The target was U6 snRNA-associated Sm-like protein LSm8 from Blastocystis hominis.

Target sequence: MAEELGKMMNKKVVILTNDGRTFTGMLRGVDQVTNLILEDVEERIFSQTEPMRVEKYDVYLFRGDDTSLIGLYSEEKDGQVNWSEVRADPVGPITHYSCLFKQSILHY

Starting binder, a nanobody numbered sequentially along its chain: QVQLVESGGGSVQAGGSLRLSCAASGSISNIAFMGWFRQAPGKEREGVAALTTIFDYKYYANSVKGRFTVSLDNAKNTVYLQMNSLKPEDTALYYCAAWESGSVSYLSAGAGNYWGQGTQVTVSA

Predicted complex (target, then binder):
């Protein structure tokens, strides 16, 4: 776990939290209990009735015990989705966040 | 509860320097993130600089990178903001803020768990 997170340092990652929220951002810090610091963070908020929207944060601290998945962000896969047409539960289905990852996903 | 007390504000000419201090007291063992915000008259409060208390991470807004430095003295539970090469646009009320582990933990206007009363910094041309 910690060695794979070290390989993601200073790269854009995707995070899924235990409550189903989806974030992207630059991984800037990891501690021994896998707390994470991200910069230039975006939260993707899904709706059954409205297009996906993005909330932005300068810096975000993620607790290790609140994180379900982390993986490298794929601009290519992200660009293949027409997000303005997506309608989904606010807690996004697995297929939506999987479109943001490269091949490697760490499961907590 | 946590109390945050800022000091070190004042007036200085452009190009000058000031050092702000934020002393934390109370139930501080759970503080994971401390930072500085500022609010100029008629503007929204903005994040300036922050650090974590649990590992070596520091954040700076683009407008202050290279001029401001944030640091922590663990023995005194005090975070500092060293402000160099000050400009008139740095004039603002500067606030210290802190976040606990397990709470909302992001650096944005209005996000901190605890806030100081602020210390005024005025930079004259």
């Amino acid at each position: 776990m910690a060695e794979e997170l070290g390989k993601m340092m200073n790269k854009k990652v995707v995070i899924l939290t235990n409550d189903g929220r989806t974030f992207t951002g630059m991984l800037r810090g990891v501690d021994q209990v896998t707390n994470l610091i991200l910069e230039d963070v975006e939260e993707r908020i899904f709706s059954q009735t409205e297009p996906m929207r993005v909330e932005k944060y300068d810096v975000y601290l993620f607790r290790g015990d609140d994180t379900s998945l982390i993986g490298l962000y794929s601009e290519e896969k992200d660009g293949q989705v027409n997000w303005s047409e997506v309608r989904a539960d606010p807690v996004g289905p697995i297929t939506h966040y999987s479109c943001l990852f490269k091949q490697s996903i760490l499961h907590y | 509860q946590v109390q945050l007390v800022e000091s070190g504000g004042g007036s200085v000419q452009a190009g000058g320097s000031l050092r702000l201090s934020c002393a934390a007291s109370g139930s501080i063992s759970n503080i994971a993130f401390m930072g500085w915000f500022r609010q100029a008259p008629g503007k929204e409060r903005e994040g300036v600089a922050a650090l974590t208390t649990i590992f070596d991470y520091k954040y700076y807004a683009n407008s202050v990178k290279g001029r401001f430095t944030v640091s922590l003295d663990n023995a005194k539970n005090t975070v500092y903001l060293q402000m160099n090469s000050l400009k008139p646009e740095d004039t603002a009320l500067y606030y210290c803020a802190a976040w606990e582990s397990g709470s909302v933990s992001y650096l944005s206007a209005g996000a901190g768990n605890y806030w100081g009363q602020g210390t005024q910094v005025t930079v004259s041309a």

Every structure and binding outcome here was predicted by modelling, and none was measured.

The first mutant, Tyr59Phe + Ser105Met, altered the binder's CDR2 and CDR3. Neither original residue had assignable contacts, because the starting design could not be placed reliably on the target. Were the binder to take on this pair, the predicted result would be a loss of binding. The mutant could not be placed either, leaving no contacts to explain the drop, and the starting design remained the current lead.

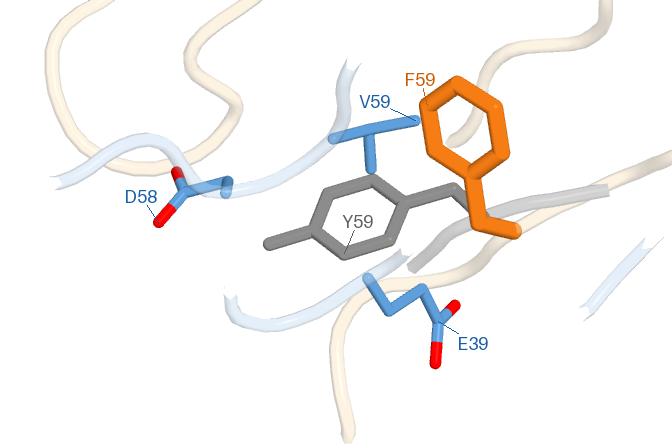
Tyr59Phe near target Glu39, Asp58 and Val59, with the old side chain gray, the new one orange and target residues blue, as in all close-ups. Throughout, dashed lines are the polar contacts of just the one model drawn; some don't hold up in repeat predictions, and the text doesn't count them.

Val104Ala + Tyr106Leu + Leu107Met changed three CDR3 residues, again with no known partners. This mutant gave a predicted affinity gain and became the current lead. A defined interface appeared: binder Ala104 and Leu106 formed backbone-to-backbone hydrogen bonds with target Leu61 and Val59, respectively. Leu106 also rested against both of those residues, while Met107 grazed Val59. CDR3 seemed to pair with a target strand as in a β-sheet, with leucine covering the strand's hydrophobic side chains, though no single mutation could be credited.

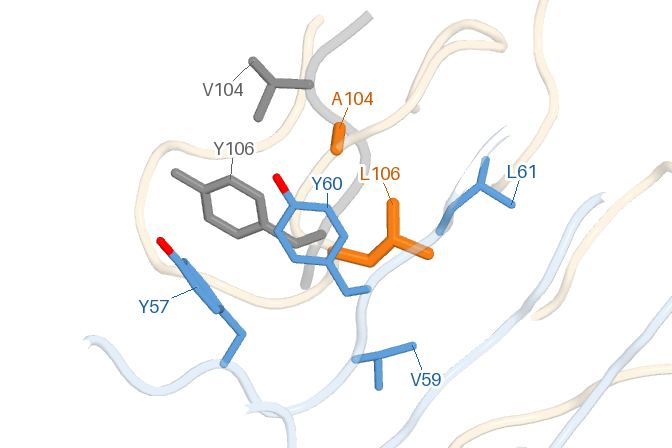
Tyr106Leu and Val104Ala beside target Tyr57, Val59, Tyr60 and Leu61.

Next came Ser103Lys + Ser105Glu + Ser108Phe. Binder Ser103 had hydrogen-bonded to target Asp66 and the backbone of target Arg63, Ser105 had lain against target Tyr57 and Tyr60, and Ser108 had brushed that same Tyr57. The modelled interaction suffered badly, and the mutations were dropped. No dependable pose remained. Lysine might seem a natural partner for aspartate, but was probably too long to reproduce serine's close hydrogen bonds.

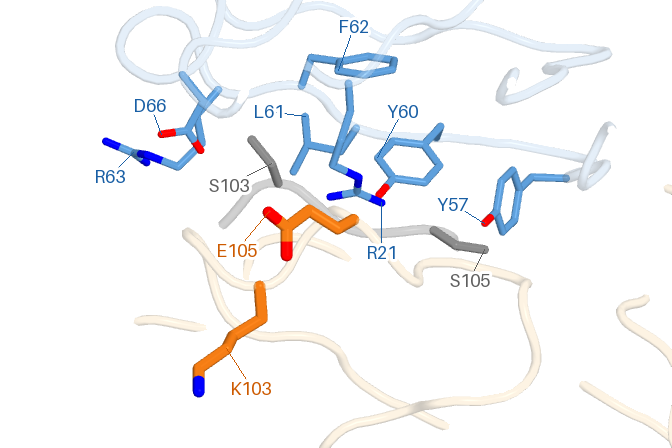
Ser103Lys and Ser105Glu laid onto the earlier design's pose, near target Tyr57, Tyr60, Arg63 and Asp66.

In Tyr57Glu + Ser101Tyr, the binder's own Tyr57, in CDR2, had covered target Arg28, Ile37, Glu39 and Val59 and hydrogen-bonded to Glu39. Ser101 had only skimmed target Arg63. With these mutations, the expected result was weaker binding, so the lead stood. The pose became uncertain, plausibly because glutamate removed a broad ring and brought negative charge toward target Glu39.

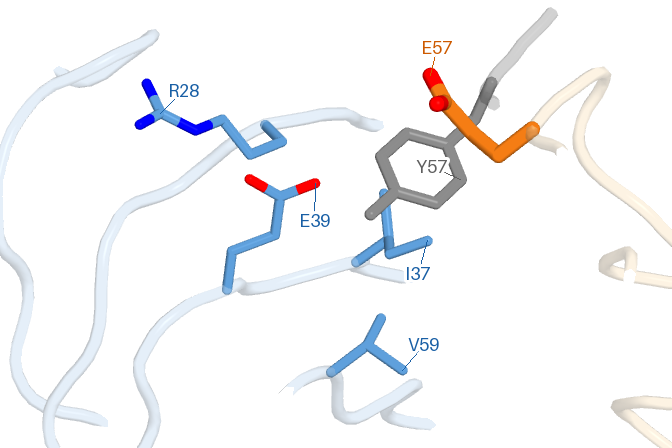
Tyr57Glu among target Arg28, Ile37, Glu39 and Val59.

Leu106Phe + Ser108Met replaced the leucine lying over target Val59 and Leu61 and the serine at the edge of target Tyr57. The mutant showed a predicted affinity loss and was set aside. It had no settled position on the target. Phenylalanine kept the hydrophobic character, but its rigid ring may have fitted poorly beside the paired backbones.

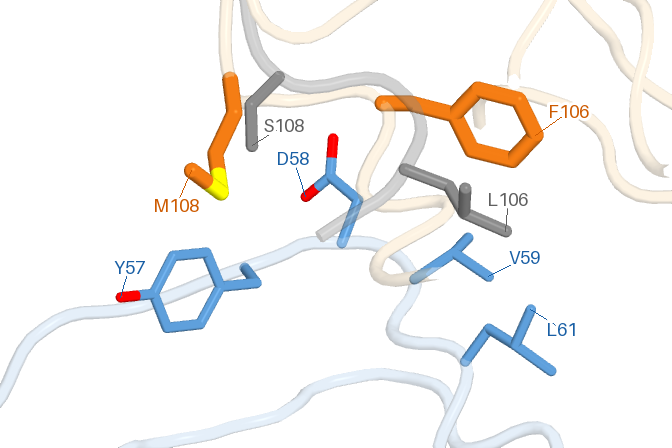
Leu106Phe and Ser108Met laid onto the earlier design's pose, by target Tyr57, Asp58, Val59 and Leu61.

Tyr57His + Ser103Thr changed the binder residues that hydrogen-bonded to target Glu39 and Asp66, respectively. The computed interaction suffered, and the lead was kept. Although both replacements could still form hydrogen bonds, no reliable pose emerged. Histidine's shorter reach or threonine's extra methyl group could have spoiled the geometry.

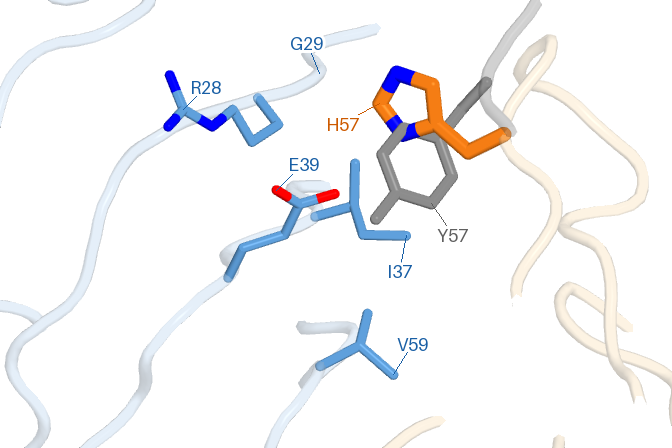
Tyr57His near target Arg28, Gly29, Ile37, Glu39 and Val59.

Phe55Asp + Tyr57Phe + Leu106Ala followed. Binder Phe55, in CDR2, had sat against target Gly29, Asp31 and Ile37, while binder Tyr57 and Leu106 both touched target Val59. Were the binder to adopt all three, binding would be predicted to weaken, and they were discarded. The model lost its clear pose. Each offered a possible cause: an acid near target Asp31, no hydroxyl for Glu39, and less cover over Val59 and Leu61.

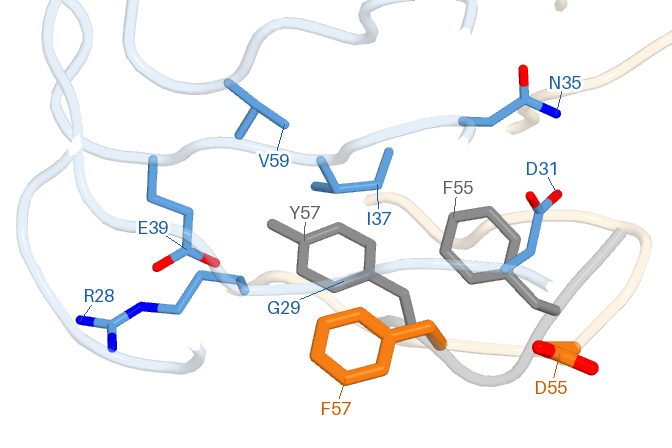
Tyr57Phe and Phe55Asp laid onto the earlier design's pose, near target Gly29, Asp31, Ile37 and Glu39.

Tyr59Gly + Ser108Thr removed the binder ring that leaned on target Val59 and altered the serine grazing target Tyr57. Predicted affinity fell, leaving the lead unchanged. The mutant could not be positioned with confidence. Glycine probably uncovered the valine and may also have loosened the binder's backbone.

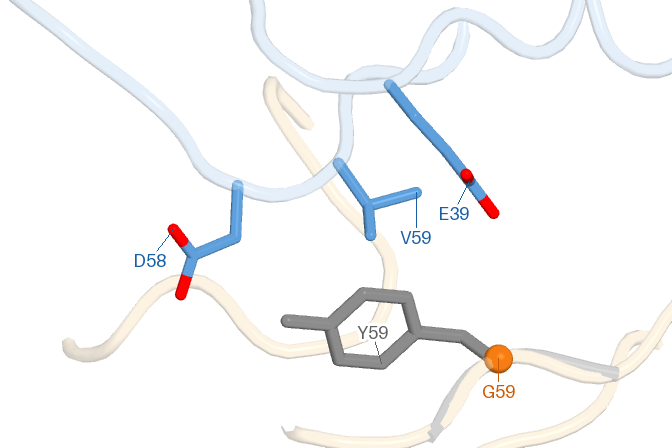
Tyr59Gly laid onto the earlier design's pose, beside target Glu39, Asp58 and Val59.

Phe55Asn + Ala104Tyr + Ser105Phe changed the binder ring over target Gly29, Asp31 and Ile37, the alanine backbone-bonded to target Leu61, and the serine against target Tyr57 and Tyr60. The interaction was predicted to suffer, and the mutant was not kept. Its placement was unresolved. Asparagine may have given up hydrophobic contact, or the new rings may have crowded the strand pairing.

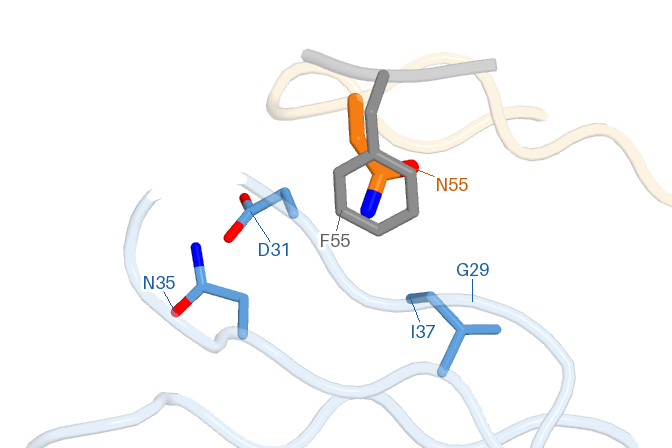
Phe55Asn near target Gly29, Asp31, Asn35 and Ile37.

Tyr57Trp + Gly102Leu enlarged the binder's partner for target Glu39 and a CDR3 glycine that lightly met target Leu61 and Arg63. The predicted result of these changes was a loss of binding, so the lead held. No trustworthy pose was found. Tryptophan probably could not put a hydrogen-bond donor where tyrosine's hydroxyl had been, although the leucine's effect was not separated.

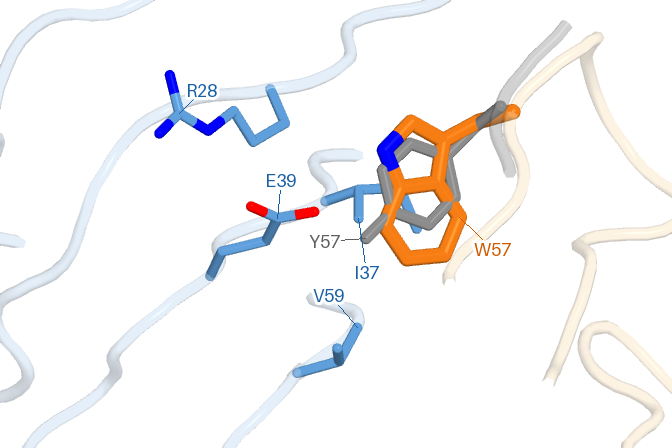
Tyr57Trp against target Arg28, Ile37, Glu39 and Val59.

Thr52Ser + Tyr59Trp lay in CDR2, where binder Thr52 had no lasting target contact and binder Tyr59 reached only target Val59. This mutant brought a predicted affinity gain and became the current lead. Ser52 still made no consistent contact, but Trp59 spread across target Glu39, Asp58 and Val59, and binder Phe55 now reached target Leu61. The broader ring was a likely contributor, though an indirect effect of Ser52 remained possible.

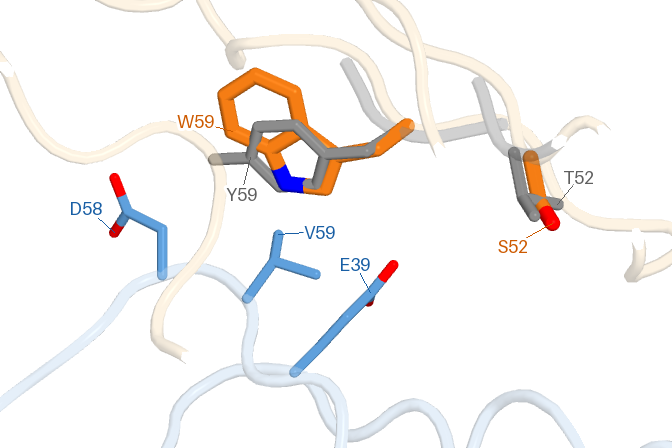
Tyr59Trp and Thr52Ser, with target Glu39, Asp58 and Val59.

Gly102Gln was tested alone, at the binder position skimming target Leu61 and Arg63. The modelled interaction benefited, and this became the current lead. Glutamine touched those residues just as lightly, but neighbouring binder Ser101 gained a hydrogen bond to Arg63. Replacing a flexible glycine may have helped by steadying the loop.

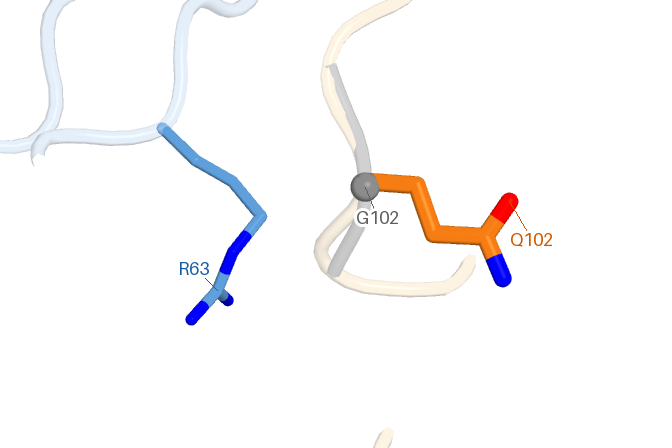
Gly102Gln next to target Arg63.

Ser105Asn changed the binder residue resting on target Tyr57 and Tyr60. Were the binder to take it on, essentially no change in binding would be expected, and the lead stayed as it was. Asparagine met the same tyrosines. Binder Ile54 settled against target Asp31, while Ser101 lost its new bond to target Arg63 and Ser103 sat less snugly on target Asp66. These shifts may have cancelled out.

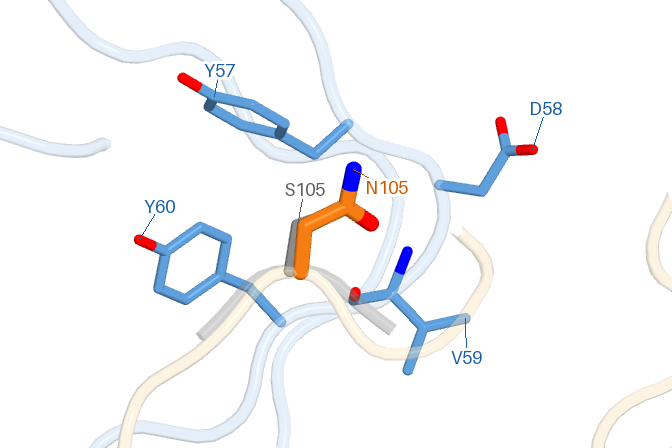
Ser105Asn beside target Tyr57, Asp58, Val59 and Tyr60.

Phe55Tyr + Tyr57Gly altered two CDR2 rings. Binder Phe55 by then contacted target Gly29, Val30, Asp31, Asn35, Leu36, Ile37 and Leu61, and binder Tyr57 still spanned target Arg28, Ile37, Glu39 and Val59. The predicted affinity loss was large, and the mutant was rejected. No credible pose survived. Glycine erased both a ring and its hydrogen bond, and the added hydroxyl at 55 may have lacked room.

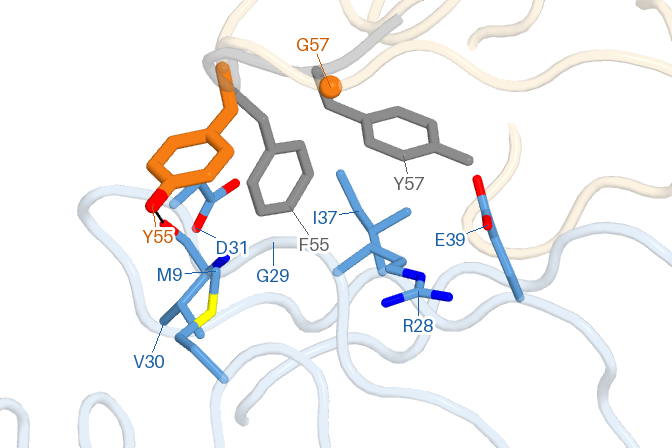
Phe55Tyr and Tyr57Gly near target Arg28, Gly29, Val30, Asp31, Ile37 and Glu39.

In Ile54Leu + Trp59Tyr + Leu106His, binder Ile54 had just reached target Asp31, Trp59 had covered target Glu39, Asp58 and Val59, and Leu106 had lain on target Val59 and Leu61. The computed interaction suffered severely, so the lead was retained. The binding position became unclear. Tyrosine at 59 had supported a pose before, which cast more suspicion on the polar histidine facing hydrophobic side chains.

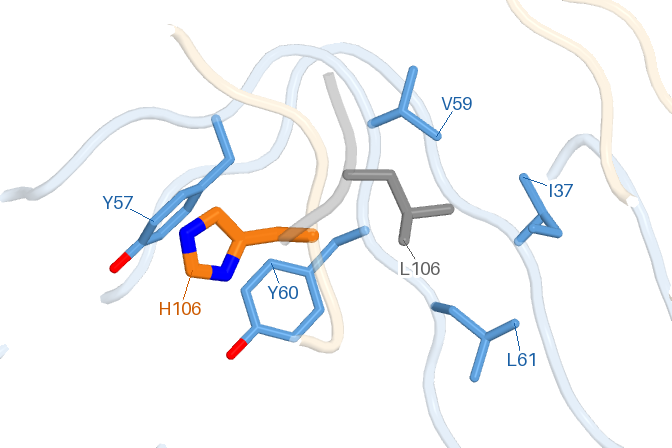
Leu106His near target Ile37, Tyr57, Val59, Tyr60 and Leu61.

Trp99Ile + Ser105Asn changed a CDR3 tryptophan with no persistent target contact and revisited the serine on target Tyr57 and Tyr60. Here the predicted result was improved binding, and the mutant became the current lead. The shifts seen with Ser105Asn alone recurred, and binder Met107 additionally met target Asp58. Since Ser105Asn alone had been neutral, Trp99Ile appeared to make the difference, at least alongside it. Ile99 made no regular target contact, so any effect was presumably through loop shape.

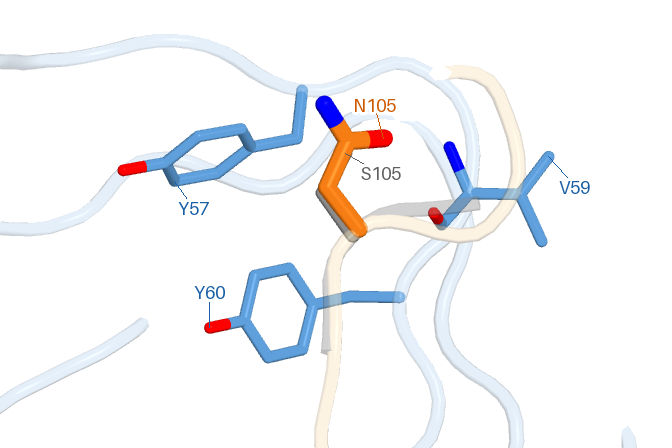
Ser105Asn with target Tyr57, Val59 and Tyr60.

Phe55Ile + Ser103Gly + Ala104Val replaced the binder's widely contacting phenylalanine, the serine bonded to target Arg63 and Asp66, and the alanine paired with target Leu61. The mutant gave a predicted affinity loss and was not carried forward. The pose shifted: Ile55 no longer reached target Leu36 or Leu61, Gly103 lost the serine's hydrogen bonds, and Val104 paired with the backbone of target Asp58 and Val59 instead. Binder Trp59 also left target Glu39 and Asp58. CDR3 seemed to have slipped along the strand, and new contacts, such as binder Phe33 with target Val59, apparently did not compensate.

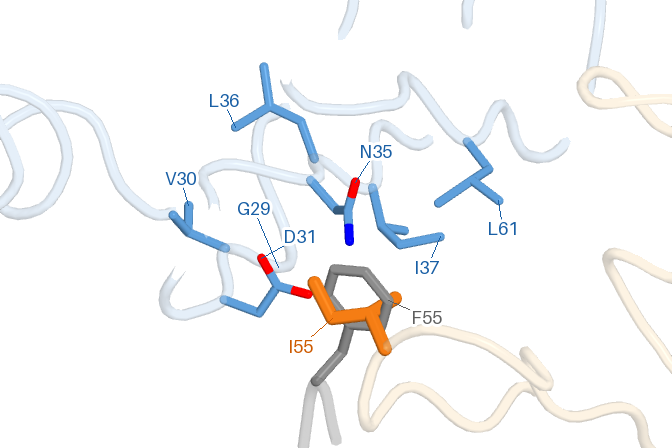
Phe55Ile among target Gly29, Val30, Asp31, Asn35, Leu36, Ile37 and Leu61.

Ser101Asn + Ser103Phe changed two binder serines. Ser101 had hydrogen-bonded through its backbone to target Arg63, and Ser103 had bonded to that arginine's backbone and to target Asp66. The predicted interaction suffered greatly, and the lead stood. Asn101 merely brushed Arg63, while Phe103 lay against target Asn35, Leu61, Phe62 and Arg63. The added surface contact seemed a poor exchange for the lost hydrogen bonds.

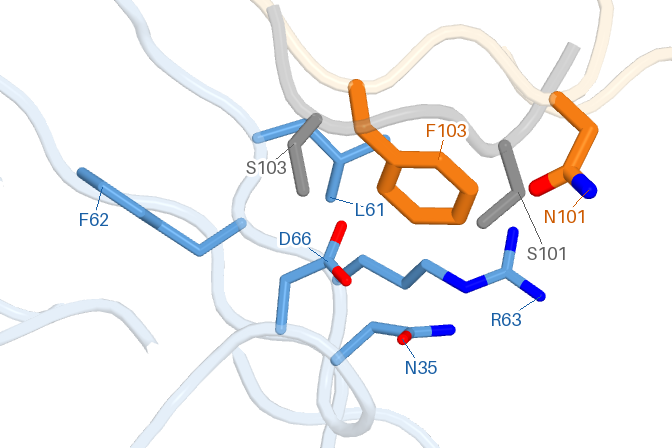
Ser103Phe and Ser101Asn near target Asn35, Leu61, Phe62, Arg63 and Asp66.

Ser103Ala removed only the binder hydroxyl that bonded to target Arg63 and Asp66. Were the binder to take on this mutation, the predicted result would be weaker binding, so it was dropped. Alanine made only glancing contact with target Leu61, Arg63 and Asp66. With no added bulk or accompanying mutation, this was the clearest evidence that the hydroxyl itself mattered.

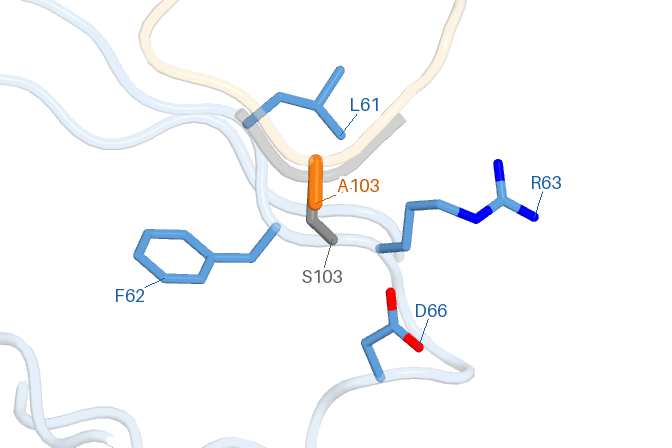
Ser103Ala beside target Leu61, Phe62, Arg63 and Asp66.

The best design overall was the lead that emerged from Trp99Ile + Ser105Asn. It carried Thr52Ser + Tyr59Trp + Trp99Ile + Gly102Gln + Val104Ala + Ser105Asn + Tyr106Leu + Leu107Met, had a confidently modelled interface, and was predicted to bind far better than the start.

Final sequence: QVQLVESGGGSVQAGGSLRLSCAASGSISNIAFMGWFRQAPGKEREGVAALSTIFDYKWYANSVKGRFTVSLDNAKNTVYLQMNSLKPEDTALYYCAAIESQSANLMSAGAGNYWGQGTQVTVSA

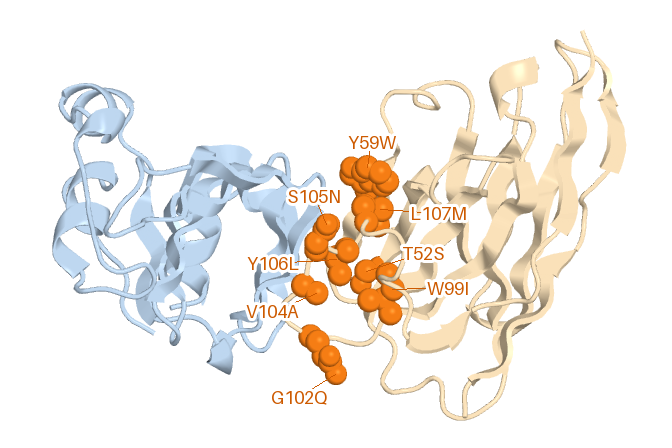
The final complex, with the target pale blue, the binder pale orange and side chains that differ from the start as orange spheres.

The predictions favored a binder whose CDR3 paired backbones with the target strand at Val59 and Leu61. That went with a small alanine at binder position 104, leucine at 106 over the hydrophobic side chains, and serine or asparagine at 105 against target Tyr57 and Tyr60. Binder Ser103 secured one end through target Arg63 and Asp66, and every mutant replacing it fared worse. Glutamine at 102 and isoleucine at 99 seemed to help indirectly.

In CDR2, the predictions favored aromatic side chains: phenylalanine at 55 over the target patch around Gly29 and Ile37, tyrosine at 57 with its hydroxyl toward target Glu39, and tryptophan at 59 across target Glu39, Asp58 and Val59. They argued against acids at binder positions 55 and 57, shrinking these rings, bulky residues at 103 to 105, and aromatic, polar or very small replacements for Leu106. Most of those cautions came from combined mutations, so they were less certain than the preference for Ser103.